Side-chain substitutions in a minibinder against a cyanobacterial PIN domain protein

The target is a PIN domain-containing protein from Cyanobacteriota, and the sequence used here may be one domain of it.

Target sequence: MLDASALLAWLFNEPGKEQVSAALKKGCLINTVNWTEVVQKSIERGMSSALVYERLKASYILDSALKITSFTEALSITAAELIKQTKPFGLSLGDRACLAFGMERKQPILTAERIWADIEVPVPIQLIR

The binder is a 92-residue minibinder with two helices joined by a loop.

Starting sequence: SEEEEIRRLEARIAELEAMEESLKSKSKRLKKKLKKKGGKGSSKELKEELIDVWFFENEIFHELLDAKEKLRKVRRRMKRKRKRKRKRKRKR

In silico complex, binder last:
Amino acid sequence: MLDASALLAWLFNEPGKEQVSAALKKGCLINTVNWTEVVQKSIERGMSSALVYERLKASYILDSALKITSFTEALSITAAELIKQTKPFGLSLGDRACLAFGMERKQPILTAERIWADIEVPVPIQLIR
Amino acid sequence: SEEEEIRRLEARIAELEAMEESLKSKSKRLKKKLKKKGGKGSSKELKEELIDVWFFENEIFHELLDAKEKLRKVRRRMKRKRKRKRKRKRKR
């Protein structure tokens, strides 16, 4: 599954985009919190939310290679339980939501954030660059 | 020169737009093939090919944005230079 930094690298043609593309061929998930971060960052870079959606829908990515999945009540507890492990590394609520989602699904998390490799969490972290 | 740079940027944009059109056509054909197969397991290669096509479309999209912004900036600089030349001729 993808955190915001991984999907942004793919959308904006940044280093690591090839690893994200390979993962999308296998099928990826992204949590709605992290999807919000992607859209927000895209707007800050001058791309409207409608354009982001249209490009992904037109290319058959959404609902096929990438599924947006809700942040649930159960995930909120799992994310909260990560506070002691993650706050010293500066991780956000959105980052903990991503980690909790990866733990629930027992799937590796792709990220561009190197600091994630230093955190002891019960889910594999794969750096895209 | 700036006029030479404009010509290069315009040629680059035309090239990128032609590549974009070709990739969009390929994407349309692949999507049609996927609909005919009904999304069964034999469609895995078609889905992977669509992701590859999107990857290249995305590269072209960003290269187009960059080239068009550069062209806009060069054209702005030339417009300002032409205004300055006209003002100098009027003053004597």

The target site is mostly helical. It comprises the stretch from Trp10 to Asn13, a helix bearing Lys17, Ser21, Leu24 and Lys25, and the segment from Arg45 to Ala65. All structures and outcomes here are computed rather than measured, with each effect on binding judged from a predicted interface.

Each candidate is made from, and compared with, the best design so far, called the reference. The first reference is the starting design, which cannot be placed on the target with confidence.

1. K31L+K47D+F55N+N58E is inferior by the score. The substitutions fall at binder position 31 in the first helix and positions 47, 55 and 58 in the second. Neither this candidate nor the starting design has a reliable placement, so contacts cannot explain the difference. The starting design remains the reference.

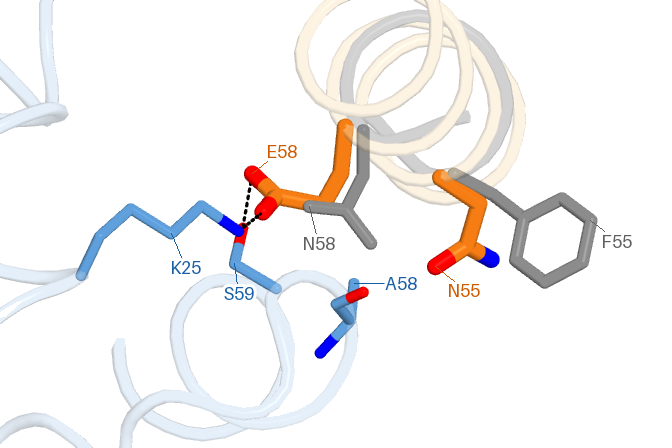
N58E and F55N are shown with the old binder laid onto the new pose, old side chains in gray, new ones in orange, and target Lys25, Ala58 and Ser59 in blue. Throughout, dashed lines are the polar contacts of just the one model drawn; a bond that most other predictions lack is treated as absent in the text.

2. F55D is expected to be a far stronger binder. The design now takes up a defined position, with binder Asp55 hydrogen-bonded to target Trp10 and Ser21. A carboxylate can accept hydrogen bonds from an indole NH and a hydroxyl, so it probably suits this polar spot better than a bulky phenyl ring. This candidate becomes the reference.

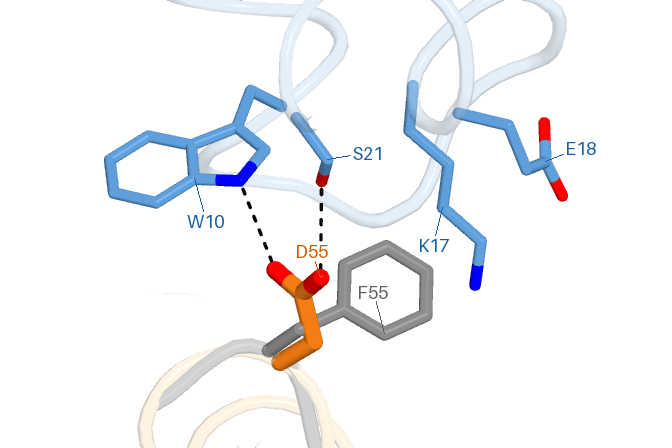
F55D is shown with target Trp10, Lys17, Glu18 and Ser21.

3. K31R+G38K+W54Q+R86P is strongly disfavored by the calculation. Binder Trp54 lies against target Trp10, Arg55, Leu56, Ser59 and Ile61, whereas Gln54 reaches only Trp10 and Ser59, hydrogen-bonding to the latter. Binder Arg31 adds a bond to the target Ala58 backbone, but binder Asn58 loses its bonds to target Leu11 and Asn13. Pro86, although away from the interface, may disturb the binder's second helix. No single substitution can be blamed.

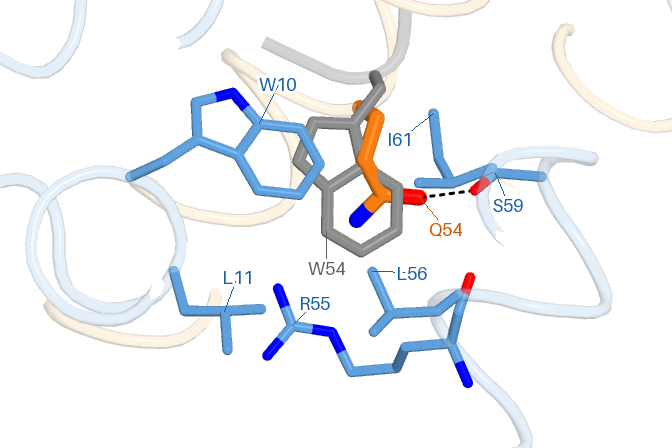
W54Q is shown among target Trp10, Leu11, Arg55, Leu56, Ser59 and Ile61.

4. With N58M, predicted binding is greatly reduced. In the reference, binder Asn58 hydrogen-bonds to the backbone of target Trp10 and Leu11, and to Asn13 and Arg55. With methionine, the binder has no dependable placement. The longer, nonpolar side chain presumably cannot replace an amide that ties separate parts of the site together.

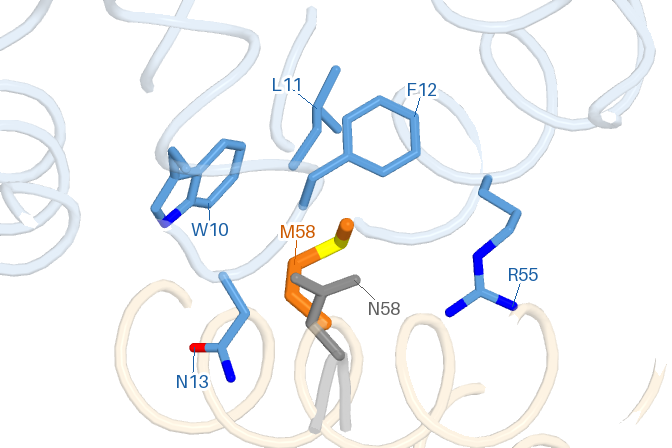
N58M is shown beside target Trp10, Leu11, Phe12, Asn13 and Arg55.

5. K35E+D55L+F61L+L65Y is far inferior by the score, and its docking is uncertain. Binder Leu55 cannot form the hydrogen bonds of aspartate, which is a likely contributor. However, the candidate also alters binder Lys35, which rests on target Tyr60, and binder Phe61 and Leu65, which lie by target Met47.

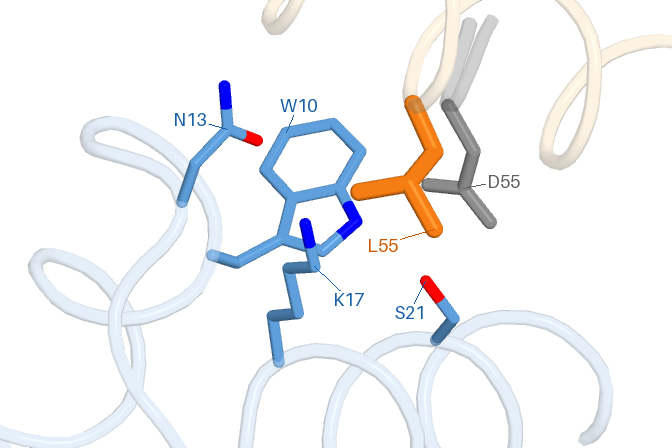
D55L is shown with target Trp10, Asn13, Lys17 and Ser21.

6. K47S+W54F+D55K+E59D is expected to be a weaker binder. Binder Phe54 keeps the partners of tryptophan, but Lys55 has no lasting contact and Ser47 only grazes target Ser64. Binder Asp59 hydrogen-bonds to target Asn13 in place of the glutamate's salt bridge with Lys17. A poorer charge match near that target lysine may contribute, though the substitutions are not separated.

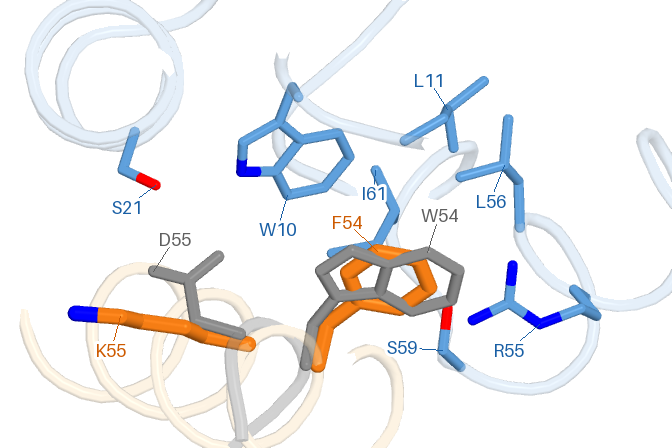
W54F and D55K are shown with target residues including Trp10, Ser21, Leu56 and Ile61.

7. E48D+F56D+E57K+K83G leaves predicted binding essentially unchanged. Binder positions 56 and 83 do not engage the target, and Asp48 meets target Lys25 as glutamate does. Binder Lys57 and Trp54 gain hydrogen bonds to target Ser59, while some packing and the bond from binder Asn58 to target Asn13 disappear. These changes may offset one another, and none is carried forward.

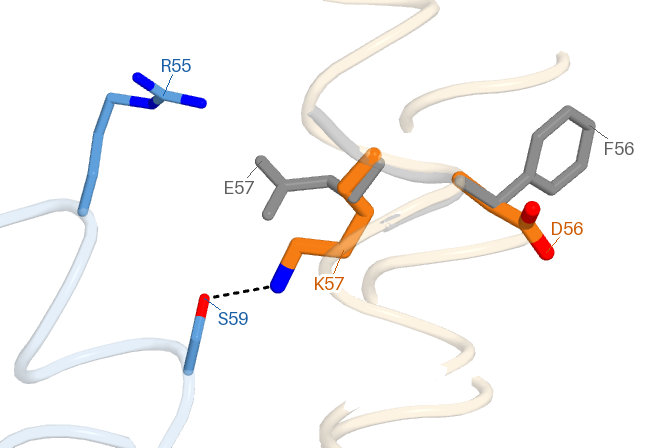
E57K and F56D are shown with target Arg55 and Ser59.

8. K35L is about level with the reference by the score and is not retained. Both lysine and leucine at this first-helix position lie against target Tyr60. The contact therefore seems to use the hydrocarbon part of the side chain, with little need for a positive charge.

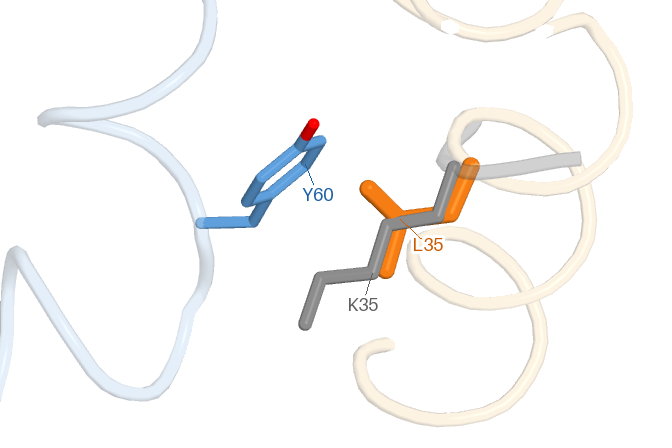
K35L is shown next to target Tyr60.

9. The calculation disfavors K31A+K35Y+E48S+F61Q. Binder Ala31 and Tyr35 still meet target Tyr60, and binder Ser48 still meets target Lys25. Binder Phe61, however, covers target Met47, Leu51 and Arg55, whereas Gln61 merely brushes Arg55. Binder Asn58 and His62 also lose hydrogen bonds. The contacts point toward position 61 without isolating it.

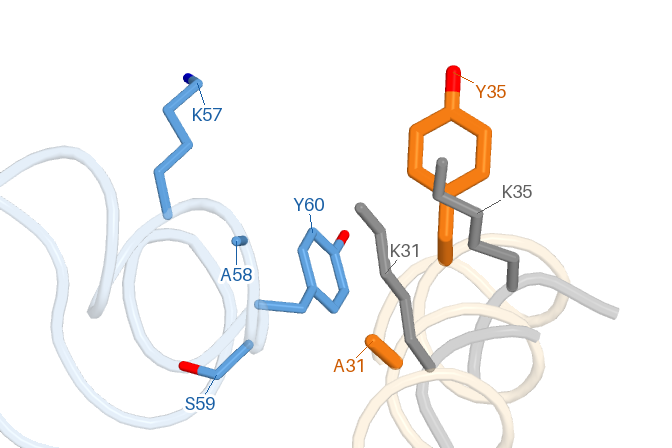
K31A and K35Y are shown with target Lys57, Ala58, Ser59 and Tyr60.

10. L34Y+K47Y+W54Q+N58W is expected to be a much weaker binder, and no reliable complex emerges. Tryptophan is far larger than binder Asn58 and cannot reproduce its hydrogen bonding, so the result agrees with candidate 4. The other substitutions all alter interface residues and may add to the loss.

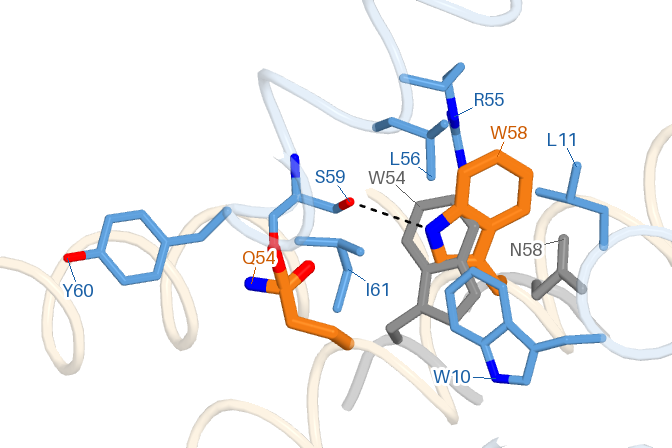
N58W and W54Q are shown with target residues including Trp10, Leu11, Arg55 and Ser59.

11. F61A reduces predicted binding. Binder Ala61 no longer reaches target Met47, Leu51 or Arg55. One helical turn away, binder Asn58 loses its bonds to target Trp10, Leu11 and Asn13, and new packing by binder Lys47 and Ile51 does not compensate. The phenyl ring probably both buries nonpolar surface and steadies the neighboring polar network.

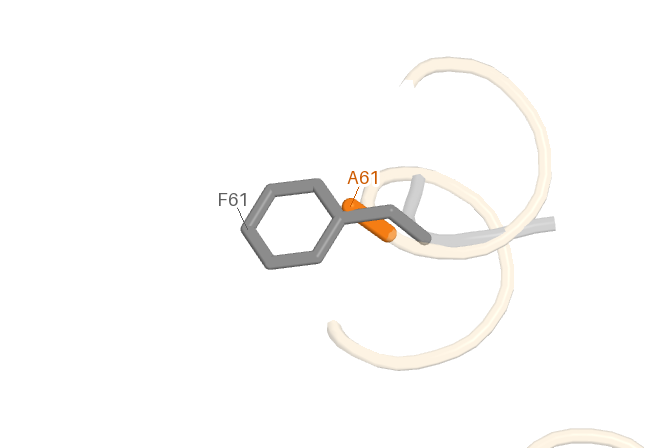
F61A is shown with the old binder laid onto the new pose and no target residue near enough to be drawn.

12. D55G is inferior by the score. Glycine gives up the hydrogen bonds to target Trp10 and Ser21 and may also loosen the helix, although binder Lys31 gains contacts with target Ala58 and Ser59. Unlike the starting design, this candidate still docks. The gain in candidate 2 thus appears to reflect both removing phenylalanine and adding aspartate.

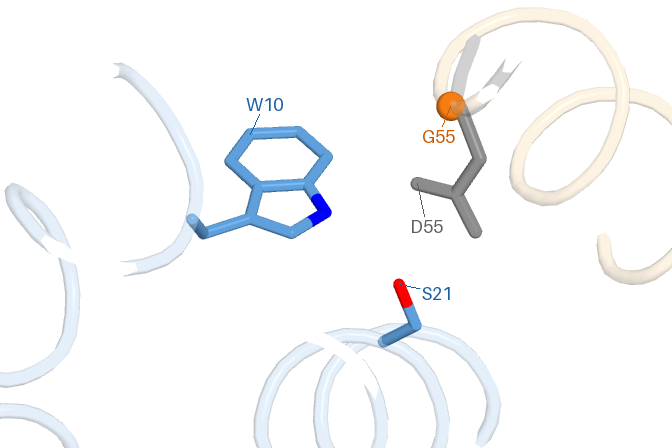
D55G is shown with target Trp10 and Ser21.

13. L50D is neither favored nor disfavored by the calculation. Binder Leu50 rests on target Tyr60, whereas Asp50 only skims Ser59 and Tyr60. Binder Lys31 also leaves that tyrosine, while binder Lys47 gains contact with target Lys25. Some of the packing around Tyr60 therefore seems dispensable. The reference keeps leucine.

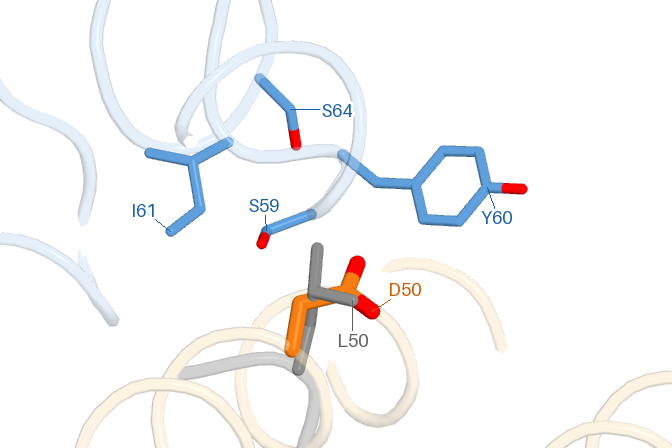
L50D is shown with target Ser59, Tyr60, Ile61 and Ser64.

14. Predicted binding is sharply reduced by I51F. Binder Ile51 nestles among target Ser21, Leu24, Lys25 and Ala65, and with phenylalanine the complex can no longer be modelled confidently. Since both residues are hydrophobic, size or shape is the likely cause: a recess that fits isoleucine may not admit a rigid ring.

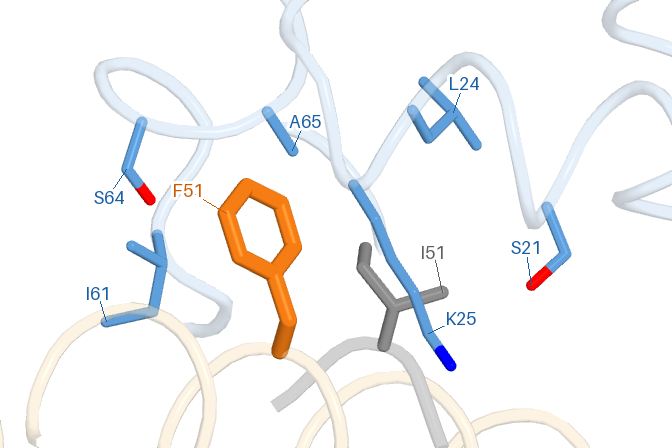
I51F is shown among target Ser21, Leu24, Lys25, Ile61, Ser64 and Ala65.

15. K47F+L50R+D55S+E57P is heavily disfavored by the calculation and has no settled placement. Proline in the middle of the binder's contact helix probably distorts it, and serine removes the Asp55 carboxylate. Bulkier residues also replace binder Lys47 and Leu50, which face target Ser64 and Tyr60 respectively. Their separate effects are unknown.

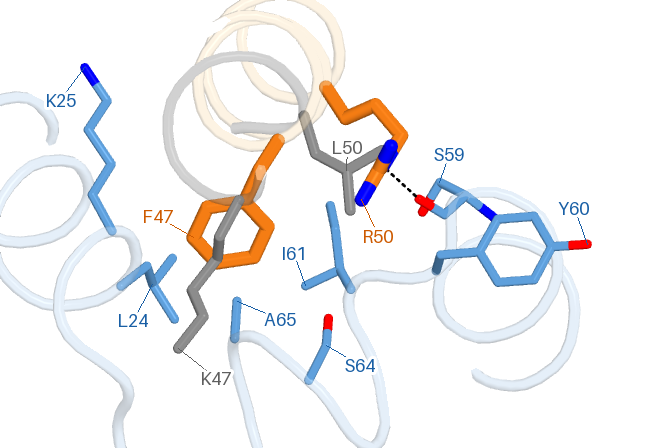
K47F and L50R are shown with target residues including Lys25, Tyr60, Ser64 and Ala65.

16. K31E+L50M+F61L+L65F is far inferior by the score. Binder Glu31 and Met50 both stay on target Tyr60. Binder Leu61 keeps target Arg55 but loses Met47 and Leu51, and binder Phe65 loses the light contact of leucine with Met47. Uncovering this nonpolar patch may matter, but alanine at 61 costs less, so the contacts do not fully explain the size of the drop.

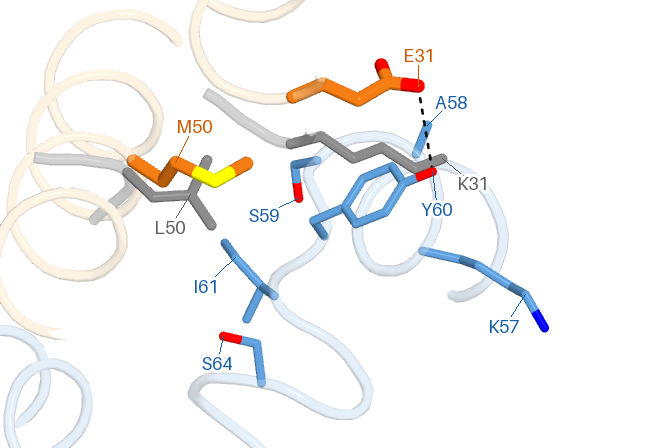
L50M and K31E are shown with target residues including Lys57, Ala58, Ser59 and Tyr60.

17. M19Q+S27L+W54Q+H62T improves predicted binding. Binder Gln19 makes no stable contact, Leu27 newly reaches target Ser59, and binder Thr62 preserves the histidine's contacts with the target Leu11 backbone and Phe12. Binder Gln54 lies against target Trp10, Leu56 and Ile61 and hydrogen-bonds to Ser59. Elsewhere, binder Lys47 bonds to the target Ser64 backbone, binder Asp55 exchanges its Trp10 bond for a salt bridge with target Lys17, and binder Asn58 trades its bonds to target Leu11 and Asn13 for packing against Leu11. W54Q also occurs in the disfavored candidates 3 and 10, and the gain can be credited only to the set. All four substitutions join F55D in the new reference.

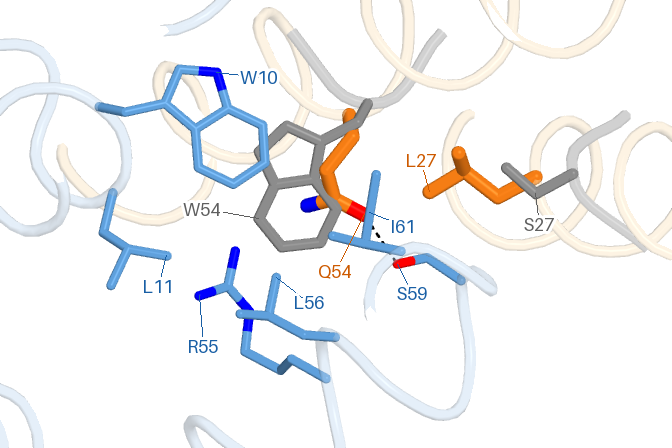
W54Q and S27L are shown with target Trp10, Leu11, Arg55, Leu56, Ser59 and Ile61.

18. F61Q is expected to be a weaker binder than this reference. Binder Gln61 stays against target Arg55 but loses Met47. Salt bridges also disappear, from binder Asp55 and Glu59 to target Lys17 and from binder Glu57 to target Arg55, although Asp55 regains its bond to target Trp10. As with alanine, removing the ring seems to unsettle polar contacts along the helix.

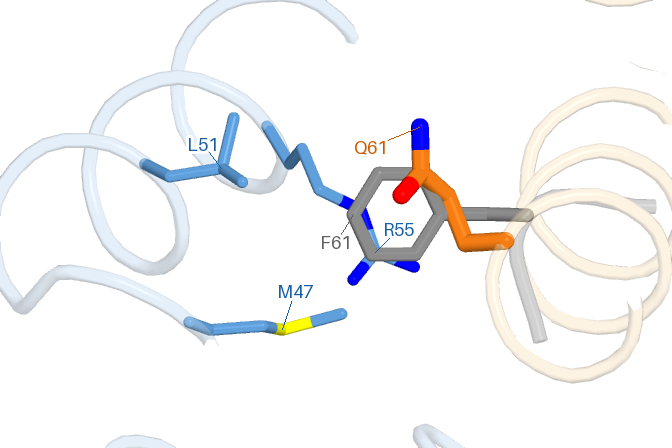
F61Q is shown with target Met47, Leu51 and Arg55.

19. E2D+K31R+E57M+F61Q is inferior by the score. Binder Asp2 stays off the interface, and Arg31 remains on target Tyr60. Binder Met57 forfeits the salt bridge with target Arg55, while Gln61 hydrogen-bonds to that arginine but leaves target Met47. The bridge from binder Asp55 to target Lys17 is lost too, as is some packing by binder Leu27 and Ile51. Given candidate 18, F61Q could be enough to explain the result.

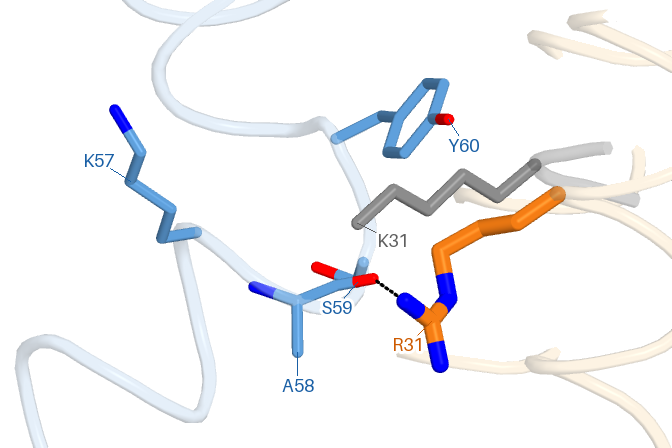
K31R is shown with target Lys57, Ala58, Ser59 and Tyr60.

The best design overall is candidate 17, which carries M19Q+S27L+W54Q+F55D+H62T relative to the start. Its interface is predicted with confidence, and it is expected to be a far stronger binder than the starting design.

Final sequence: SEEEEIRRLEARIAELEAQEESLKSKLKRLKKKLKKKGGKGSSKELKEELIDVQDFENEIFTELLDAKEKLRKVRRRMKRKRKRKRKRKRKR

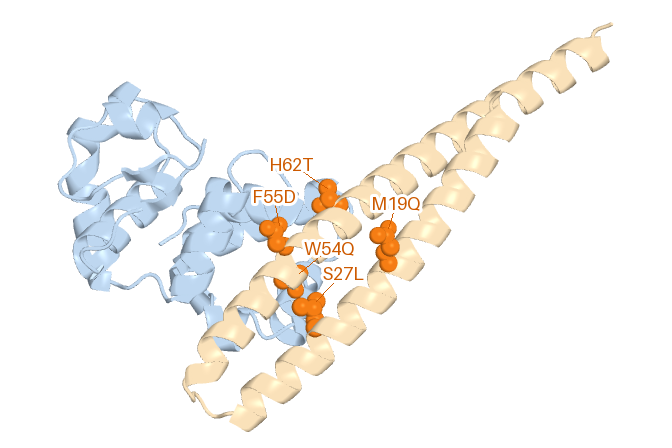
The whole final complex is shown with the target in pale blue, the binder in pale orange, and the side chains that differ from the start as orange spheres.

Against this target, the predictions favor an interface carried by the binder's second helix, where single substitutions identify four important positions. They favor isoleucine at 51, fitted between target Leu24 and Ala65, and aspartate at 55, accepting a hydrogen bond from target Ser21 and engaging Trp10 or Lys17. At 58 they favor the short amide of asparagine, linking the target Trp10 backbone to Arg55. At 61 they favor phenylalanine, lying across target Met47 and Arg55.

Around this core, the best model pairs binder Asp52, Glu57, Glu59 and Asp66 with target Lys25, Arg55, Lys17 and Arg45 respectively, although none of these pairs is tested alone. Binder Gln19, Leu27, Gln54 and Thr62 are favored as a group, and binder positions 35 and 50, beside target Tyr60, tolerate the single substitutions tried. The predictions argue against an aromatic ring at binder position 51, loss of the carboxylate at 55, larger nonpolar residues at 58, and small or polar residues at 61.